# Fitting a minibinder to a reductase's strand and its flanking surfaces

This site on selenoprotein B glycine/betaine/sarcosine/D-proline reductase, from a Chloroflexota bacterium, poses a mixed chemical problem. A hydrophobic strand offers backbone hydrogen bonds, while nearby loops and helices present aromatic rings and charges. A binder must cover the nonpolar surface without burying polar groups unpartnered.

Target sequence: MTGGKLGSFEAFRKSFNYGSRTDLLFKFVGSPNVSDDEAADFFQGLLARLGDAADTGDFSDVLQHVYDAQVAGYTPKEQTGSSSGFSYDTAPWTPMAKPLSESKVALISAGGLYVHGDDPLGPDSPTQAEAIDRIGEFLRSAPVLSSIPLNTPPDEIRVRHPGYDIRGTLRDYNVVFPIDRLKELSDEGAIGELSDENYSFVGASSQKRLLAEGAPLWAEKLKDNGVDAVLLVAA

Starting binder, 79 residues: SPRVTEVTARVPADALGALVPATLRVHETDDGVVAEFRLGAHISVVLQGERPEVHRVLPRILRSQRVFAADELVDEVLA

Predicted starting complex, target first:
């Protein structure tokens, strides 16, 4: 919606996909996989169920409606499925050098994390709100790696990512950067050890961008650090 | 014969507790497995390892992403 004036339904729908909303709730509403009629039906059903929930205090039907709409909205249709069809079943797999229990594991996350005072975009970097407003410009650039040393104090980890709702990450970075889970697994012997250097970047995209643009730039860093295996987490 | 196993499940996600469709896809390789977890249409986690090791590690990572049925999902595919 542009400025509270009467706008087109198309403009309203686009406001859910990227950019103009801080929470990016119901992102599927802006998806090209969802028609105008489907979006309108979703909102009509939502309002009806919210009305019922306001009387009963029971939001189960609201949650079910949202879930069903997300399933329908994320299921590719034939005319819209080609741009995100990348998968690992068509790529050559590197033979495993050794078991995970004997491996040095590094974490790479597309969750937009960085260390306080060490923002990879420098001192004039955009705020979260500015990044949301300029999401297209922000995400068209090559990924910029943020180094997150293993011993980084938890309260020095920061997040900026215009492509998802970061409120969960602000409360617990492990939702997109599960370093503490990996520390637990290392203590338990499930993985050999953790890399001293782990990484994050802002990624709005799938493994396709990681393979085409990110992985070649990062492979030398991982090799130099003696990393045997990588856990990839996207947002 | 398929070397890929896929399970679709309803899992709680995000701050609203909304159920989000999730898919765990497992490719068998000569050396082990590659597990791909998708939340909605987006690949969220990729992990390679021997089957018993991925079975042990993956639920911990998925619970971190608020996939509360992670043990059940992984057991269906990797156990």
């Amino acid at each position: 919606m542009t400025g509270g004036k009467l706008g087109s339904f198309e403009a309203f729908r686009k406001s859910f996909n990227y950019g103009s909303r801080t929470d990016l709730l119901f992102k599927f509403v802006g998806s090209p996989n969802v028609s105008d009629d489907e979006a309108a039906d979703f909102f009509q059903g939502l309002l009806a169920r919210l009305g019922d929930a306001a009387d009963t205090g029971d939001f189960s039907d609201v949650l079910q409606h949202v879930y069903d709409a997300q399933v329908a909205g994320y299921t590719p249709k034939e005319q819209t499925g080609s741009s995100s069809g990348f998968s690992y079943d068509t790529a050559p797999w590197t033979p495993m050098a050794k078991p995970l229990s004997e491996s040095k594991v590094a974490l790479i996350s597309a969750g937009g994390l960085y260390v306080h005072g060490d923002d990879p975009l420098g001192p004039d970097s955009p705020t979260q709100a500015e990044a949301i407003d300029r999401i297209g410009e922000f995400l068209r650039s090559a990924p910029v790696l943020s180094s997150i040393p293993l011993n980084t104090p938890p309260d020095e980890i920061r997040v900026r990512h215009p492509g998802y709702d970061i409120r969960g990450t602000l409360r617990d970075y492990n939702v997109v950067f599960p370093i503490d889970r990996l520390k637990e697994l290392s203590d338990e012997g499930a993985i050999g050890e953790l890399s001293d250097e782990n990484y994050s970047f802002v990624g709005a995209s799938s493994q396709k961008r990681l393979l085409a643009e990110g992985a070649p730039l990062w492979a030398e860093k991982l090799k130099d650090n003696g990393v045997d295996a990588v856990l990839l987490v996207a947002a | 014969s398929p070397r890929v196993t896929e399970v679709t499940a309803r899992v709680p996600a995000d701050a609203l507790g909304a159920l989000v469709p999730a898919t765990l896809r497992v490719h068998e390789t000569d050396d082990g497995v590659v597990a791909e977890f998708r939340l909605g249409a987006h690949i969220s986690v990729v992990l390679q390892g021997e089957r018993p090791e991925v079975h042990r590690v993956l639920p911990r990572i998925l619970r971190s992403q608020r996939v509360f049925a992670a043990d059940e999902l992984v057991d269906e595919v990797l156990a």

All structures and binding outcomes here come from computation, not experiment.

## Mutant 1

Four changes come together: A18N, E36R, S44D and I61K. Loop residue A18 grazes target L63, E36 on strand 3 lies against target Y88, S44 on strand 4 pairs backbones with target A234, and helical I61 contacts target P178 and L231. The modelled interaction gets much weaker, leaving no reliable pose. Burying lysine's charge among nonpolar residues is one plausible cause.

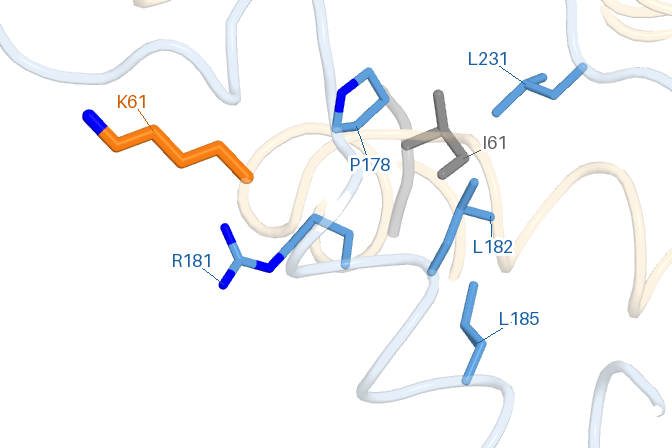
I61K overlaid on the earlier pose near target P178 and L231, with the old side chain gray, the new one orange and target residues blue. Each close-up shows one of several predicted models, with close polar atoms joined by dashes; a bond that most other predictions lack is treated as absent in the text.

## Mutant 2

V57W enlarges a helix residue that lightly touches target L100, L185, A190 and I191. This alone makes the modelled interaction far weaker. No dependable placement emerges, probably because the indole cannot fit where valine sits.

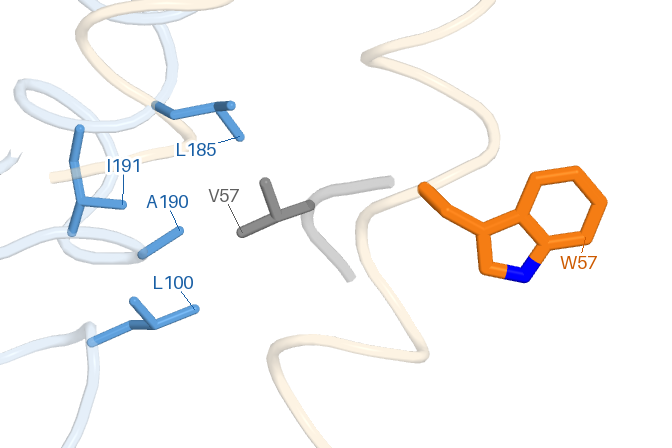
V57W overlaid on the earlier pose, among target L100, L185, A190 and I191.

## Mutant 3

V20A trims a strand 2 residue brushing target Y67 and Q70, while T29R lengthens a loop residue resting on target W93. The modelled interaction gets stronger, and this becomes the running best. R29 keeps the packing and hydrogen-bonds to target W93's backbone, although binder D31 loses its bond to target M96. Arginine's reach may explain the gain, but neither change is tested alone.

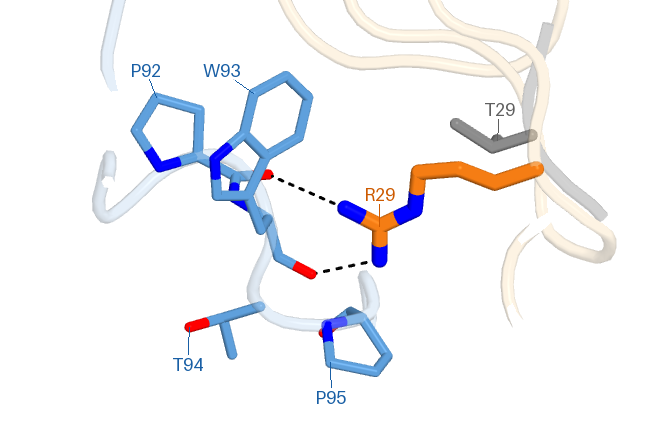
T29R beside target P92, W93, T94 and P95.

## Mutant 4

V46T puts a hydroxyl on strand 4, where valine both packs and pairs backbones with target L232. The modelled interaction weakens. T46 keeps the backbone bond but packs against target W93 instead, and the pose shifts, exchanging several contacts elsewhere. Threonine is probably too polar here.

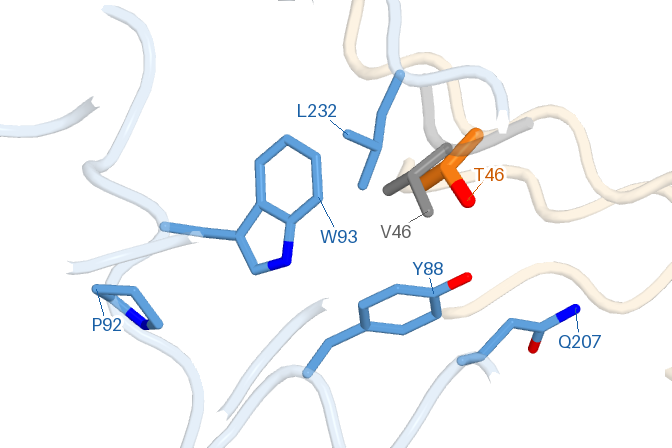
V46T with target Y88, W93 and L232.

## Mutant 5

R25F and R38Y replace strand arginines that respectively bond to and graze target F86. In the helix, R60Y removes salt bridges to target E184 and E188, and I61L reshapes the contact with target P178 and L231. A far weaker modelled interaction follows, without a credible pose. Lost charge pairing is a likely contributor.

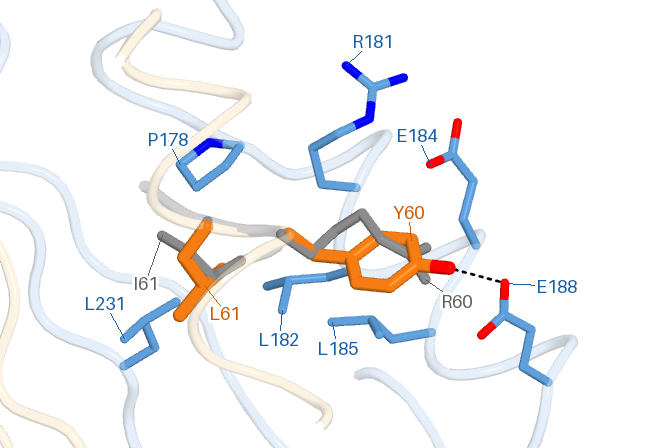
R60Y and I61L facing target P178, E184, E188 and L231.

## Mutant 6

This mutant combines A13V, H42L, Q48R and I61A. Loop residue A13 has no steady partner, H42 on strand 4 skims target S205, and I61 contacts target P178 and L231. Q48, also on strand 4, bonds to target T94's backbone and lies against target M96. The modelled interaction gets much weaker and the placement becomes uncertain. Crowding at position 48 or a cavity at 61 could be responsible.

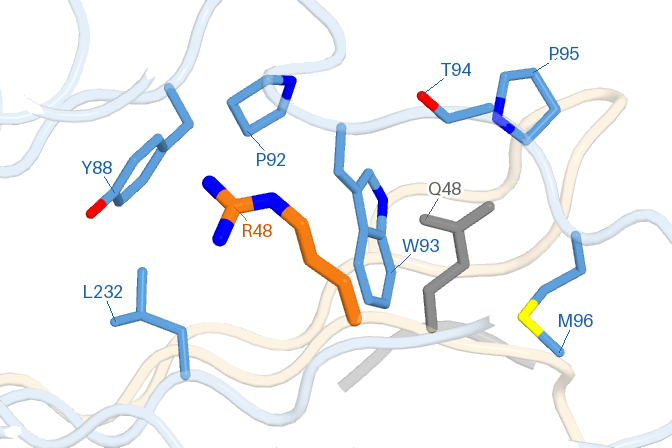
Q48R near target W93, T94 and M96.

## Mutant 7

R29T, Q48S and S64P replace residues that bond to the target backbone at W93, T94 and N174 respectively, while E50P alters a loop grazing target P99. The modelled interaction weakens sharply, and no convincing pose remains. Three hydrogen bonds are at risk, and proline at 64 may distort the helix.

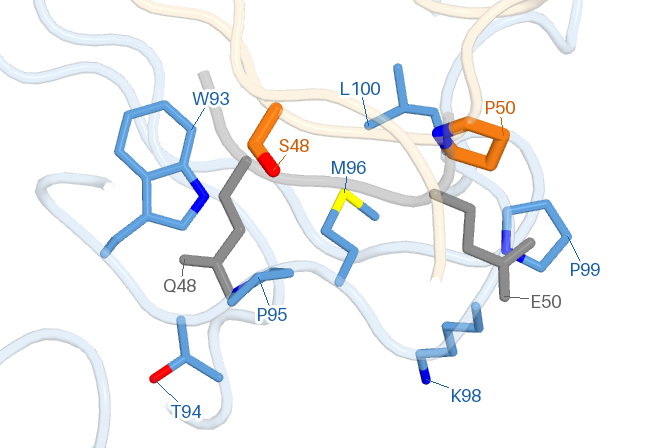
Q48S and E50P beside target T94, M96 and P99.

## Mutant 8

H27F changes a strand 2 ring that rests on target W93. The modelled interaction strengthens, so F27 joins the running best. It packs against target Y88, which also gains hydrogen bonds from binder R29 and E36. Binder D31 recovers its bond to target M96, although some packing on target W93 goes. The less polar ring seems to suit this aromatic patch and help position its neighbours.

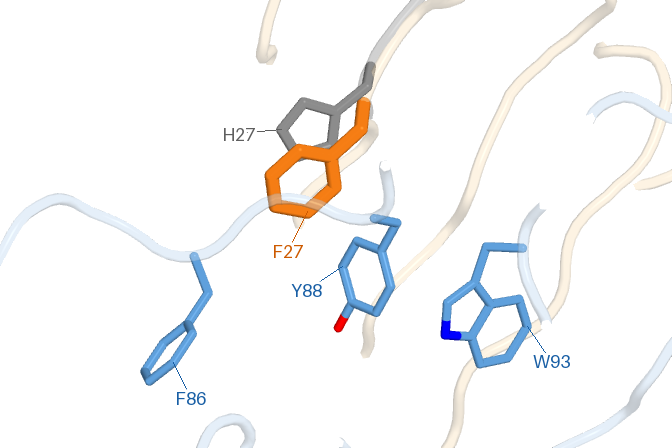
H27F among target F86, Y88 and W93.

## Mutant 9

V11F enlarges a strand 1 residue that skims target Y67, and G40A adds a methyl to a loop just reaching target Y74. The modelled interaction gets weaker. A40 packs against that tyrosine, but F11 finds no steady partner, and binder R29 loses its bonds to target Y88 and W93. These indirect losses may outweigh the added packing.

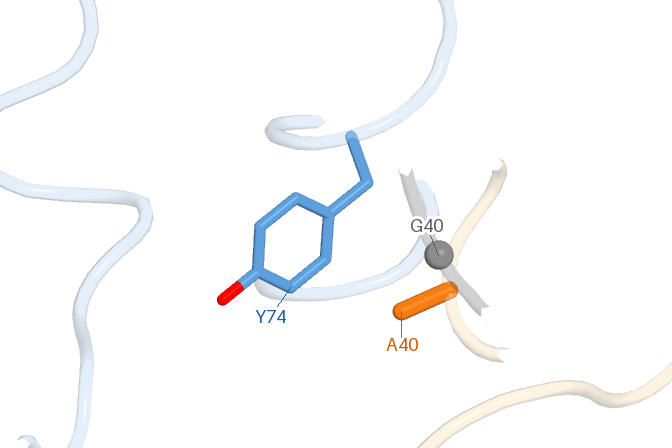
G40A next to target Y74.

## Mutant 10

The changes are R10Y, D31W, H42G and G49F. R10 on strand 1 contacts target Y67, and loop residue D31 touches target P95 and bonds to target M96. On strand 4, H42 grazes target A235, and G49 target M96 and L100. The modelled interaction is far weaker, with no trustworthy pose. Added bulk at 31 or 49 may clash, and glycine may loosen the strand.

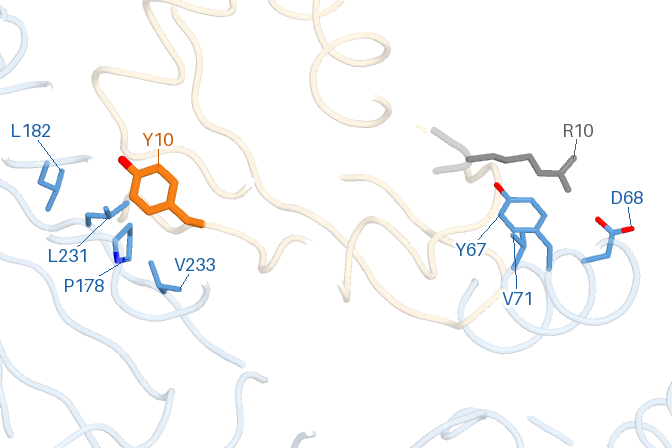
R10Y overlaid on the earlier pose, near target Y67, D68 and V71.

## Mutant 11

V46T returns with F27 present, where valine packs against target Y88, W93 and L232. Again the modelled interaction weakens. Threonine keeps the backbone pairing but packs only against target W93, and binder E36 loses its bond to target Y88. Since the two side chains have similar shapes, polarity is the likely problem.

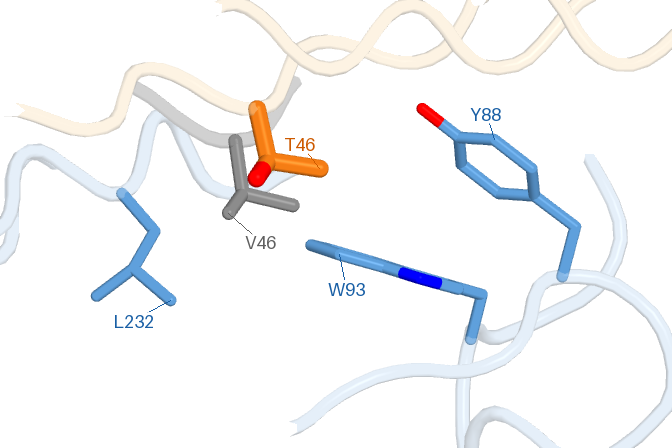
V46T among target Y88, W93 and L232.

## Mutant 12

P21V alters a strand 2 contact with target V71 and Y74. R60Y replaces the arginine that lies along target R181 and L185 and pairs with target E184 and E188. The modelled interaction gets much weaker, and the binder has no settled position. Tyrosine cannot replace the salt bridges, though losing proline may also matter.

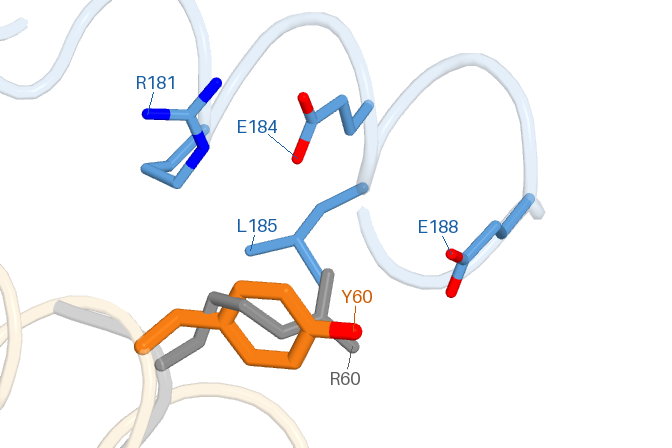
R60Y facing target R181, E184, L185 and E188.

## Mutant 13

A18G trims a loop residue brushing target Q70. Q48Y replaces the glutamine that touches target W93 and M96 and bonds to target T94. The result is a far weaker modelled interaction. Y48 packs against target P95 and M96 without that bond, the pose shifts, and binder V46 loses its backbone pairing with target L232. The ring may pry the strands apart, although glycine's share is unknown.

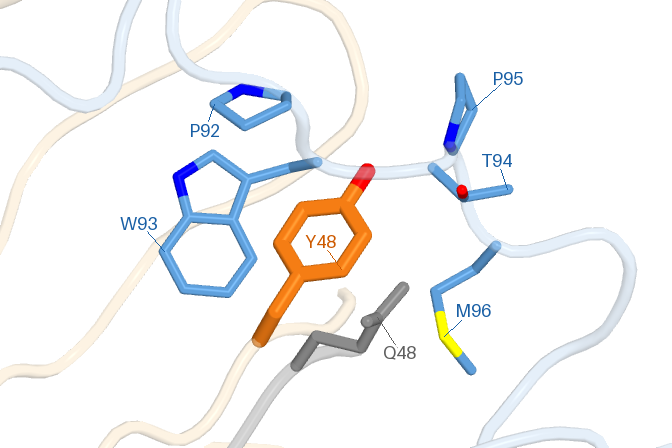
Q48Y alongside target T94, P95 and M96.

## Mutant 14

D31G, L47K, R56K and R60L are made together. D31 bonds to target M96, L47 on strand 4 contacts target L231, helical R56 bonds to target E188's backbone, and R60 supplies two salt bridges. The modelled interaction weakens greatly, leaving no reliable arrangement. Adding charge at a nonpolar contact and removing it beside acids could both contribute.

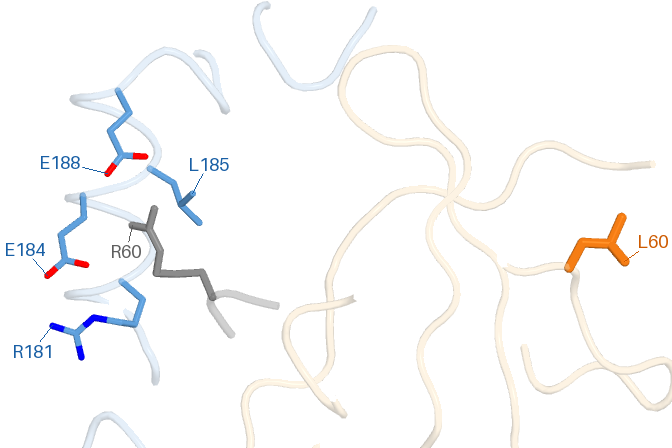
R60L overlaid on the earlier pose, near target E184, L185 and E188.

## Mutant 15

This mutant carries A15E, A41N, I43L and Q65A. In the loops, A15 has no steady partner and A41 skims target Y74. I43 on strand 4 and helical Q65 make only light contacts, including target A234. The modelled interaction gets stronger, and all four changes enter the running best.

N41 packs against target Y74 and hydrogen-bonds to its backbone and to target T75. E15 remains unpartnered, while L43 and A65 touch only lightly. Elsewhere, binder A13 and A20 replace R10 against target Y67. Asparagine's new bonds are the most visible explanation, but its effect is not isolated.

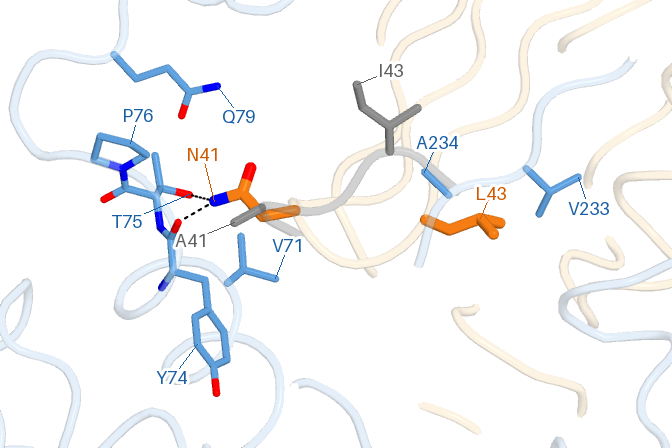
A41N and I43L with target Y74, T75, V233 and A234.

## Mutant 16

E36L, N41Y and Q48A replace residues that hydrogen-bond to target Y88, Y74/T75 and T94 respectively. L39I alters a strand 3 residue grazing target Y67. The modelled interaction becomes much weaker, with no clear pose. Losing several polar anchors at once is the likely reason.

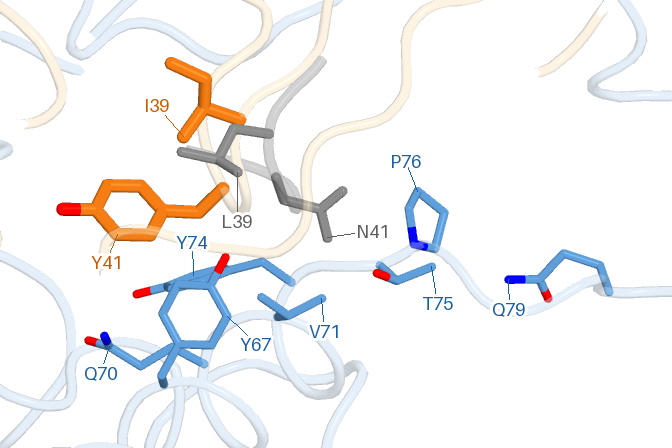
N41Y and L39I near target Y67, Y74 and T75.

## Mutant 17

P12Y changes a strand 1 residue with no steady partner, and F27Y adds a hydroxyl to the ring against target Y88. The modelled interaction gets weaker. Y27 keeps that packing and Y12 stays unengaged, but despite gains elsewhere, binder R29 loses its bonds to target Y88 and W93, and binder A13 leaves target Y67. Either change could unsettle its neighbours.

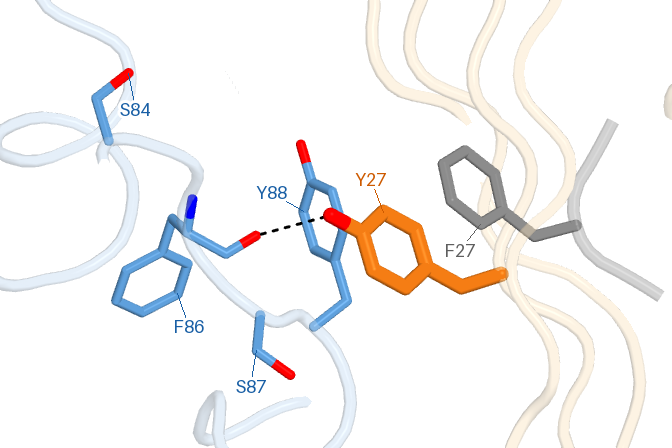
F27Y beside target S84, F86, S87 and Y88.

## What this target wants

The best design is mutant 15, carrying A15E, V20A, H27F, T29R, A41N, I43L and Q65A. Its modelled interaction is far stronger than the starting binder's, and its interface is confidently predicted.

Final sequence: SPRVTEVTARVPADELGALAPATLRVFERDDGVVAEFRLGNHLSVVLQGERPEVHRVLPRILRSARVFAADELVDEVLA

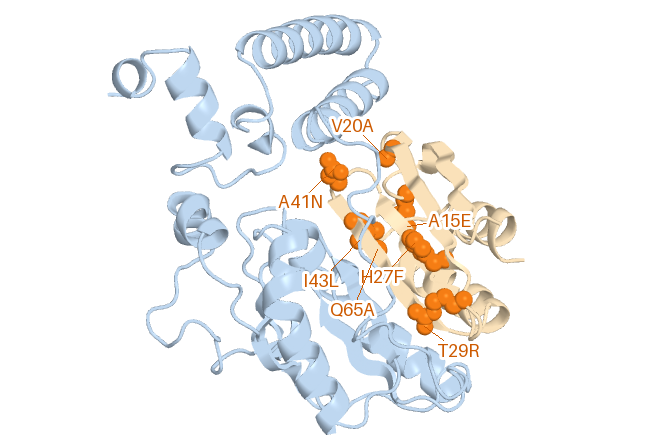
The final complex, with the target pale blue, the binder pale orange and side chains that differ from the start as orange spheres.

The predictions favor a paired strand at the centre: binder S44 and V46 bond to the backbones of target A234 and L232, while V45, V46 and L47 supply nonpolar packing. On one flank, they favor phenylalanine at binder position 27 against target Y88, with R29, D31 and Q48 bonding to the target's loop backbone. On the other, a small amide at binder position 41 appears to suit target Y74 and T75.

In the binder's helix, the favored pattern is aliphatic V57 and I61 against nonpolar surface, with positive R60 pairing with target E184 and E188. Single changes argue against threonine at 46 and tryptophan at 57. Combined changes suggest, less certainly, avoiding charge at 47 or 61, proline at 64, and replacement of Q48 or R60.